How can a nanobody grip a helical surface where oily and aromatic side chains lie beside charged ones? It must shield the greasy parts from water while leaving the polar groups with partners or solvent. The target here is a paired amphipathic helix protein from Medicago truncatula, possibly just one domain of it.

Target sequence: MKPQKMKRIYANRPVVDYEYVARYVMKVKTRFQHAGHVYSSFLDILQMYRQKEKNLDEVIREVAILFQGHDDLIHEFANFLPLRG

Starting nanobody: QVQLVESGGGSVQAGGSLRLSCAASGSISSIKIFGWFRQAPGKEREGVAALGVRSGRTYYANSVKGRFTVSLDNAKNTVYLQMNSLKPEDTALYYCAAGEDSSILLPYLGLLDYWGQGTQVTVSA

Predicted structure:
């Protein structure tokens, strides 16, 4: 998923509640249950974003690379990103 | 920096109620979301509820929906967790936390900037 495509998906995002987040996180864990470094890398990216060591563009790019081949996970991740403006 | 101080914990019989308070002080204008978490002995810390400061939007774990209510008093910079119909499985150390990003993914994962020291809630059968 390229950054421009993620921005477009972002504009059509569904209502996000705790149950939506919980299902997304479980889906990521399950998808990569035999490649556990992927989930831990996902958490590391988010931790660096929280610590302001990565900006939003870096996070988008790195998550898209990390989840390459898993377009559903990339598309759903966009639903958690801040809207512009 | 931001300081969070929880209060209102205690012991109560099953079916009872408690209200937890979390007083925020310091550079609080940067806070965009508050979260409540709990950790029972031998278990991982889990998210209980969250509240977006600007939106007023609230989020709840399924295990507490309909029983717990999170709210914010902007005049007092205090977040509350009203806990009704308490059960023994609600026994835990409850933490208040706050973040400078409004994304609900970060609070769910416990990736928040500021944490209180916790207040104990014990629910006896």

Every structure here, and every verdict on binding, comes from computation rather than experiment. Numbering runs sequentially along each chain, not by an antibody scheme. Each variant is built on and compared with the baseline, the best design so far. Residues belong to the binder unless identified as the target's.

## Variant 1

Problem: What happens with Ala50→Trp and Tyr59→Val in CDR2, plus Leu112→Asp in CDR3?

Solution: Binding is predicted to be severely impaired. In the baseline, Tyr59 rests against target Asp17 and Tyr18, while Ala50 grazes target Tyr18 and Leu112 grazes target Arg50. The variant has no reliable docked position, so crowding by tryptophan and loss of the tyrosine ring are only suspects.

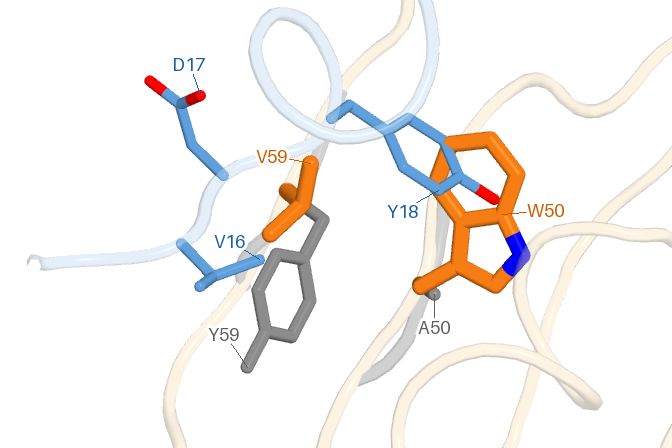
Tyr59→Val and Ala50→Trp, laid onto the baseline pose near target Val16, Asp17 and Tyr18, with old side chains gray, new ones orange and target residues blue. Dashes in these pictures mark polar contacts in a single prediction; only those that persist from model to model count as bonds in the text.

## Variant 2

Problem: How does CDR3 respond to Asp101→Val, Ser103→Trp and Leu112→Glu?

Solution: The trio is predicted to impair binding sharply, and no dependable complex emerges. Asp101 originally hydrogen-bonds to target Tyr49, and Ser103 to the backbone of target Phe80. Valine cannot supply such a side-chain bond and tryptophan may be too bulky, though Glu112 could also contribute.

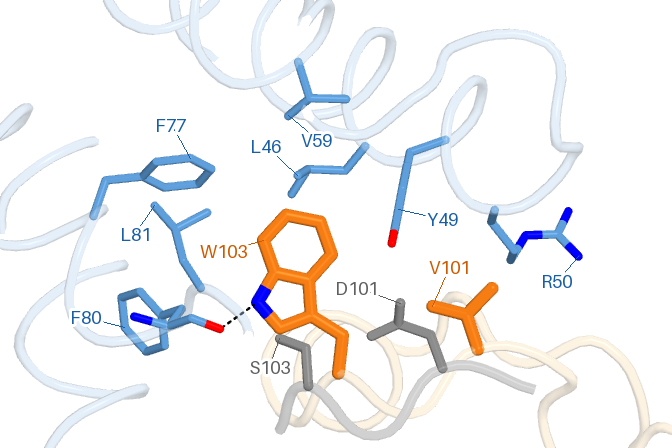
Ser103→Trp and Asp101→Val near target Leu46, Tyr49, Phe77 and Phe80.

## Variant 3

Problem: What follows from Tyr108→Gly and Asp113→Ser, both in CDR3?

Solution: They are predicted to impair binding. Tyr108 covers target Tyr18, Val21, Ala22 and Val25, whereas glycine only brushes the first two. Serine gives up the salt bridge from Asp113 to target Arg50, and Leu111 leaves target Leu46. New backbone hydrogen bonds to target Tyr18 and Glu19 apparently cannot compensate.

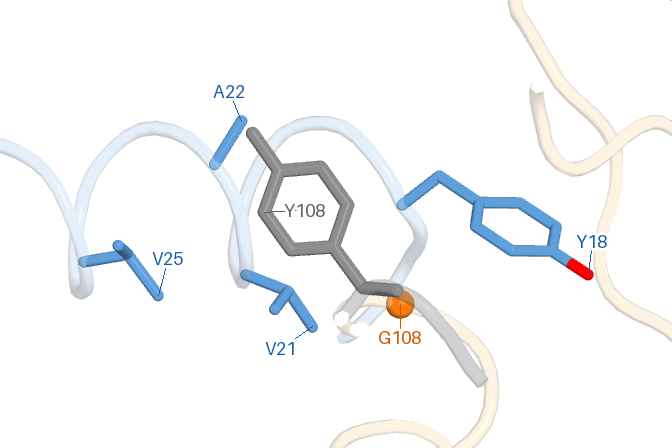
Tyr108→Gly beside target Tyr18, Val21, Ala22 and Val25.

## Variant 4

Problem: Where do the CDR3 mutations Leu109→Lys and Asp113→Gln lead?

Solution: A large impairment of binding is predicted, with no trustworthy placement. Leu109 normally nestles against target Val25 and Leu43, where burying a charge would probably be costly. Neutral glutamine also cannot reproduce the salt bridge to target Arg50.

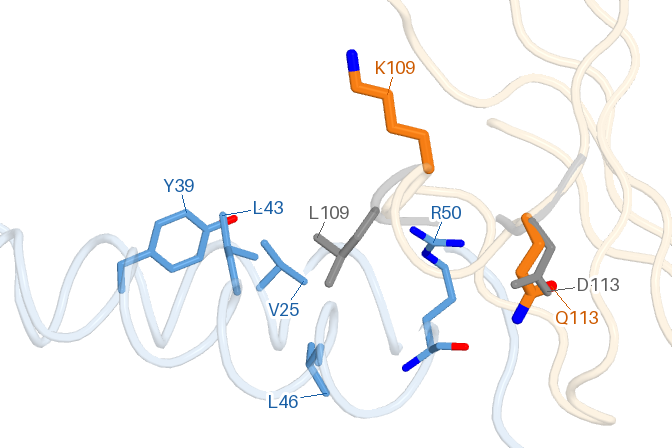
Leu109→Lys and Asp113→Gln, laid onto the baseline pose near target Val25, Leu43 and Arg50.

## Variant 5

Problem: What about Arg57→Leu in CDR2 with Ile104→Asn in CDR3?

Solution: This pair is predicted to impair binding. Arg57 hydrogen-bonds to the backbone of target Val16, while leucine finds no lasting partner. Asn104 picks up a bond to that backbone but abandons isoleucine's packing against target Tyr18 and Val21. Ser103 also loses its bond to target Phe80, so the polar gain seems a poor exchange.

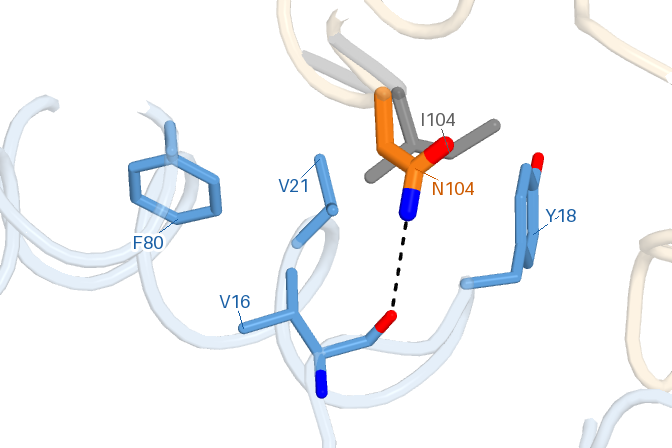
Ile104→Asn among target Val16, Tyr18, Val21 and Phe80.

## Variant 6

Problem: What does Ser103→Asn do by itself in CDR3?

Solution: It is predicted to improve binding, and Asn103 enters the baseline. Both residues hydrogen-bond to the backbone of target Phe80, and Leu106 actually loses its packing against target Leu46. The longer amide may offer better bonding geometry, but the contacts alone do not explain the gain.

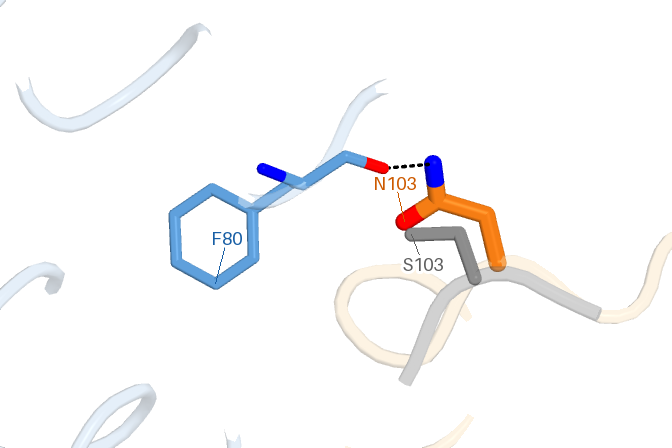
Ser103→Asn next to target Phe80.

## Variant 7

Problem: How do Tyr59→Phe in CDR2 and Leu106→Pro in CDR3 fare?

Solution: They are predicted to impair binding greatly, leaving the docking uncertain. In the baseline, Tyr59 leans on target Tyr18 and Leu106 on target Tyr49. Phenylalanine drops only a hydroxyl, whereas proline removes a backbone NH and restricts the loop. Proline is the likelier culprit, but neither is tested alone.

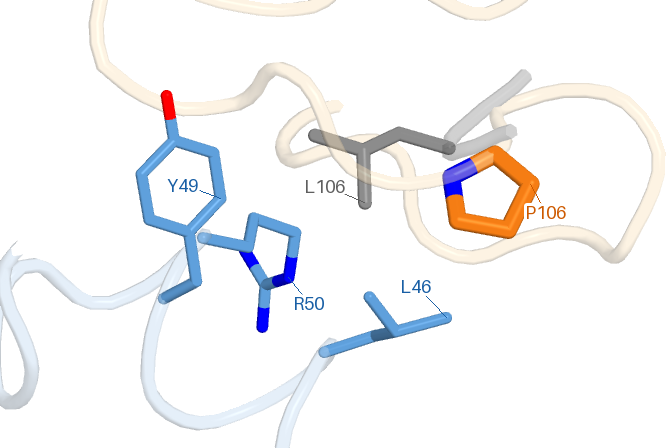
Leu106→Pro, laid onto the baseline pose near target Leu46, Tyr49 and Arg50.

## Variant 8

Problem: What comes of Arg57→Val in CDR2 with Leu112→Phe in CDR3?

Solution: Binding is predicted to be heavily impaired. Arg57 only skims target Val15 and Val16 in this baseline, and valine makes no stable contact. Phe112 grazes target Arg50 as leucine does. Asn62, in the framework, loses a hydrogen bond to target Glu19, while Leu106 regains target Leu46. These modest shifts hardly account for so large a drop.

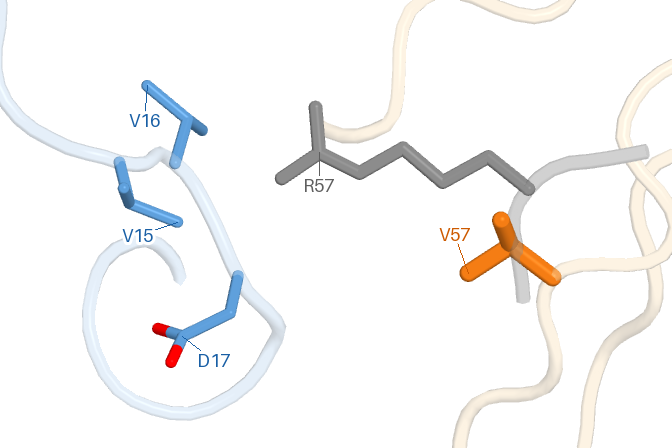
Arg57→Val near target Val15, Val16 and Asp17.

## Variant 9

Problem: What if Arg57→Lys and Tyr59→Phe in CDR2 accompany Leu109→Arg in CDR3?

Solution: The combination is predicted to impair binding severely and yields no credible complex. The CDR2 mutations, beside target Val16 and Tyr18, are chemically conservative. Arg109, like lysine earlier, puts a charge where leucine meets target Val25 and Leu43. That is a plausible cause, though Phe59 also recurs from an impaired variant.

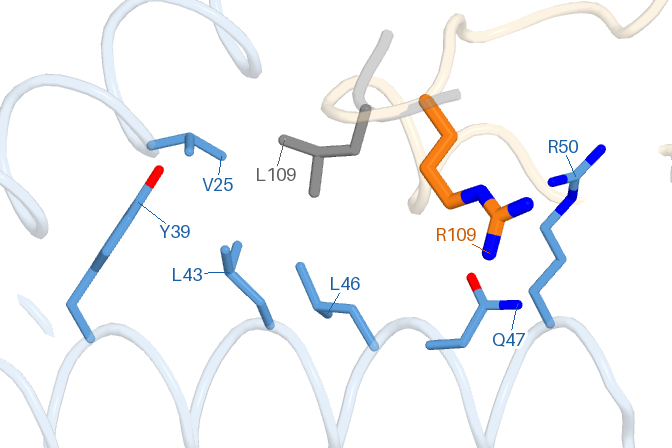
Leu109→Arg near target Val25, Tyr39, Leu43 and Leu46.

## Variant 10

Problem: How does Tyr59→Leu in CDR2 combine with Leu112→Tyr and Asp113→Gly in CDR3?

Solution: Together they are predicted to impair binding substantially. Leu59 merely brushes target Tyr18, which tyrosine lies against, and Gly113 forfeits the salt bridge to target Arg50. Tyr112 now presses against that arginine, Leu111 forms a backbone hydrogen bond with it, and Asn103 and Leu106 gain packing. The new contacts seem worth less than the lost ring and charge pair.

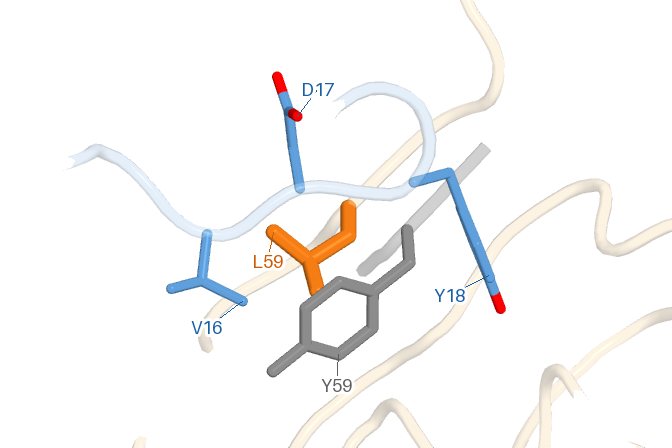
Tyr59→Leu beside target Val16, Asp17 and Tyr18.

## Variant 11

Problem: What results from Ile28→Thr in CDR1 with Glu100→Arg and Leu112→Met in CDR3?

Solution: The set is predicted to improve binding, and all three mutations are carried forward. Glu100 forms a salt bridge with target Lys52. Arg100 instead lies along that lysine, makes a backbone hydrogen bond with it, and bonds to the backbone of target Arg50, despite the nearby positive charge. Position 28 stays off the interface, and Met112 still just grazes target Arg50. Arginine's reach may outweigh the repulsion, but its contribution is not isolated.

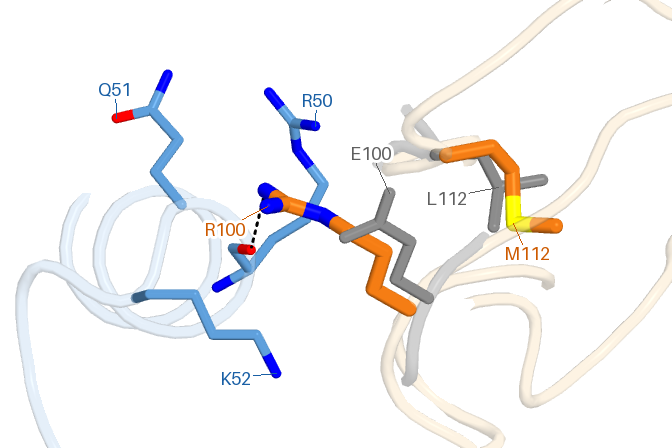
Glu100→Arg and Leu112→Met near target Arg50, Gln51 and Lys52.

## Variant 12

Problem: What is the effect of Gly52→Ile in CDR2?

Solution: Predicted binding is essentially unchanged, so the baseline keeps glycine. Neither residue engages the target consistently, which suggests that the added hydrophobic bulk has nothing there to cover.

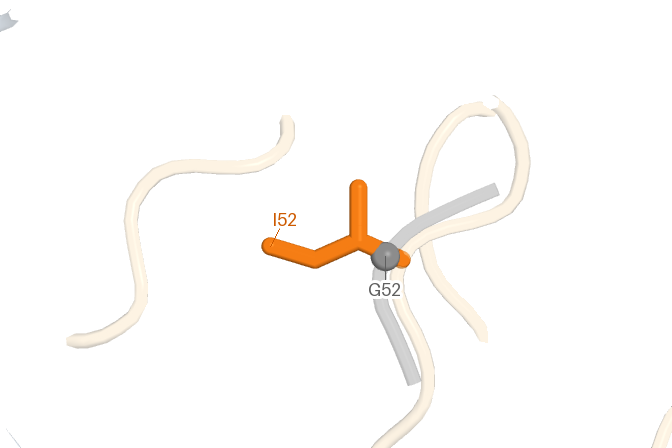
Gly52→Ile, with no target residue close enough to be drawn.

## Variant 13

Problem: What do Tyr108→Phe and Met112→Pro do to CDR3?

Solution: They are predicted to impair binding drastically, and the binder cannot be placed with confidence. Phenylalanine retains the ring that covers target Tyr18, Val21, Ala22 and Val25. Met112 has little contact to lose, but proline could distort the backbone beside Asp113. A role for the missing hydroxyl cannot be excluded.

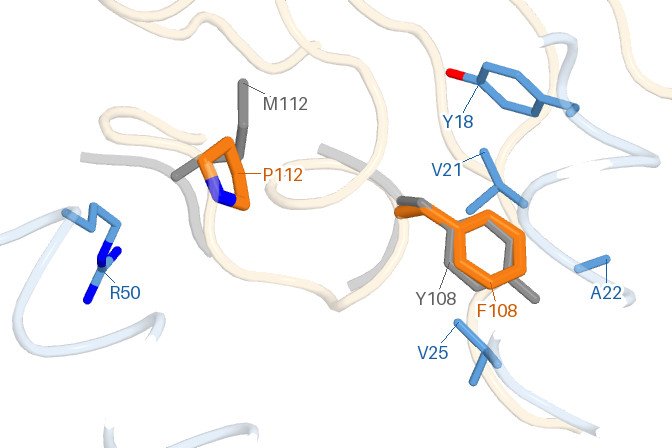
Tyr108→Phe and Met112→Pro near target Tyr18, Val21, Val25 and Arg50.

## Variant 14

Problem: What happens when Ser102→Pro and Pro107→Ala relocate a proline within CDR3?

Solution: This is predicted to improve binding, and both mutations join the baseline. Position 102 remains without a regular target partner, and position 107 still only skims target Tyr18. Elsewhere, Leu106 regains target Leu46, Ile104 leaves target Phe80, and Arg100 loses its backbone bond with target Lys52. The benefit may lie in loop shape, since direct contacts do little to explain it.

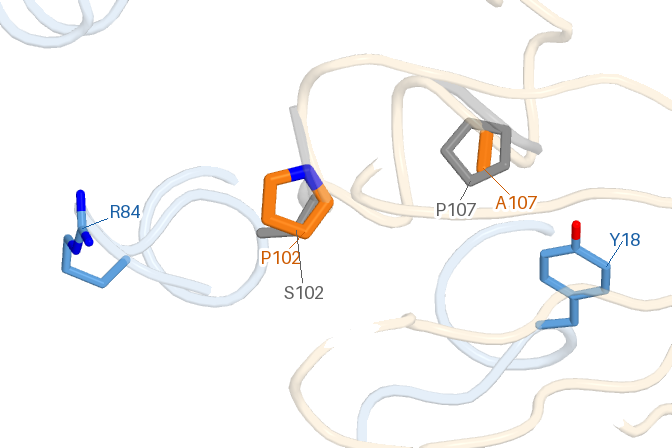
Pro107→Ala and Ser102→Pro, with target Tyr18 and Arg84.

## Variant 15

Problem: How does Ala107→Val, in the same loop, compare?

Solution: It is predicted to leave binding about the same, and alanine stays. Valine brushes target Tyr18 just as lightly, so its extra methyl groups apparently bury little.

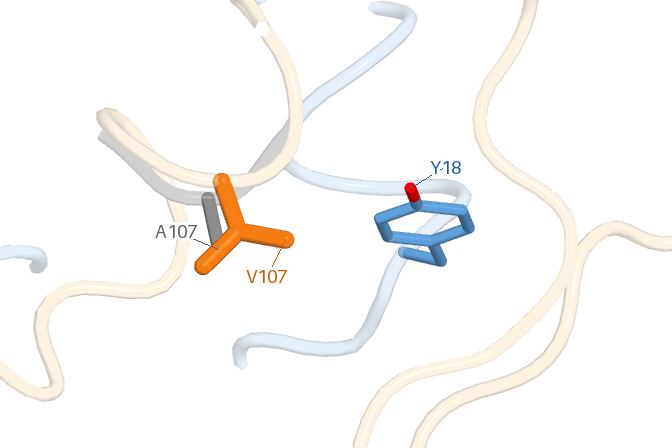
Ala107→Val beside target Tyr18.

## Variant 16

Problem: What does Leu106→Phe in CDR3 do on its own?

Solution: The mutation is predicted to impair binding. Both side chains lie against target Leu46, Tyr49 and Arg50. With phenylalanine, however, Asp101 loses its hydrogen bond and packing with target Tyr49, and Asp113 its packing with target Arg50, although Leu111 gains a backbone bond there. The larger ring probably displaces its neighbors.

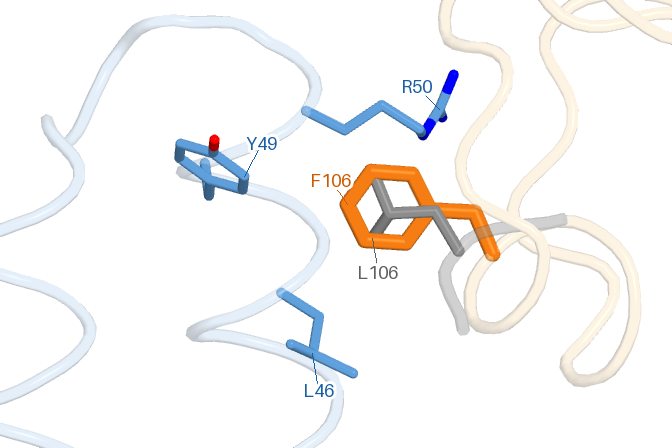
Leu106→Phe against target Leu46, Tyr49 and Arg50.

## Variant 17

Problem: What follows from Arg57→Tyr in CDR2 and Leu106→Gln in CDR3?

Solution: Impaired binding is predicted. Tyr57 lacks arginine's hydrogen bond to the backbone of target Val16. Gln106 stays against target Tyr49 and bonds to the backbone of target Leu46, but gives up leucine's packing with target Leu46 and Arg50. An amide may suit this greasy spot poorly, though either mutation could be responsible.

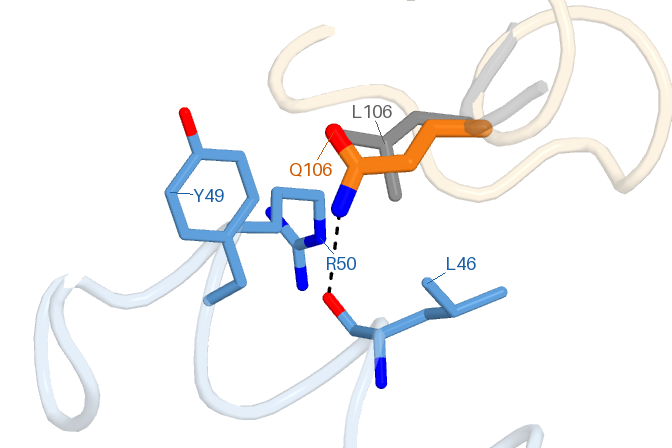
Leu106→Gln among target Leu46, Tyr49 and Arg50.

## What the target wants

The best design is variant 14, which carries Ile28→Thr, Glu100→Arg, Ser102→Pro, Ser103→Asn, Pro107→Ala and Leu112→Met. It is predicted to bind far better than the start, with a confidently modelled interface.

Final nanobody: QVQLVESGGGSVQAGGSLRLSCAASGSTSSIKIFGWFRQAPGKEREGVAALGVRSGRTYYANSVKGRFTVSLDNAKNTVYLQMNSLKPEDTALYYCAAGRDPNILLAYLGLMDYWGQGTQVTVSA

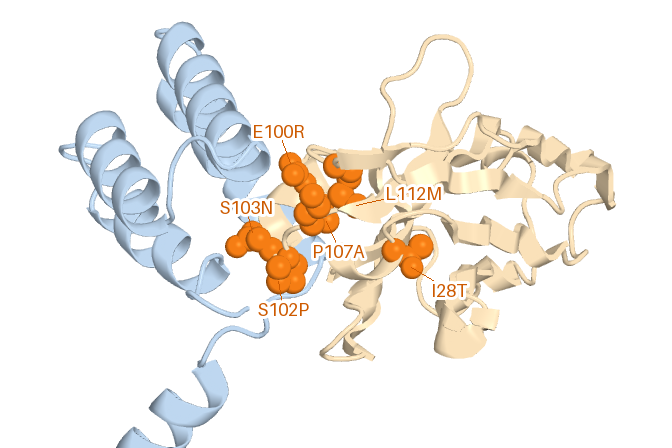
The final complex, with the target pale blue, the binder pale orange and side chains that differ from the start as orange spheres.

The predictions favor a hydrophobic CDR3 core. Ile104 and the aromatic Tyr108 cover the patch around target Tyr18 and Val21, Leu109 meets target Val25 and Leu43, and Leu105, Leu106 and Leu111 surround target Leu46, with Leu105 reaching target Phe77 and Phe80. At 106, leucine is preferred to a larger ring.

Around this core, they favor well-placed polar groups: Asp101 for target Tyr49, Asp113 for target Arg50, Asn103 for the backbone of target Phe80, and Arg100 for the backbone of target Arg50. Outside CDR3, Arg57 bonds to the backbone of target Val16, Tyr59 rests on target Asp17 and Tyr18, and framework Asn62 and Lys65 pair with target Glu19 and Asp17, respectively.

The predictions argue against charge at 109, polar replacements in the core, losing the acid at 113, and replacing Arg57, Tyr59 or Tyr108. Proline appears in an improved variant at 102 but in severely impaired ones at 106 and 112. These cautions rest on combined mutations, so they remain inferences. Extra bulk at 52 or 107 brings no predicted benefit.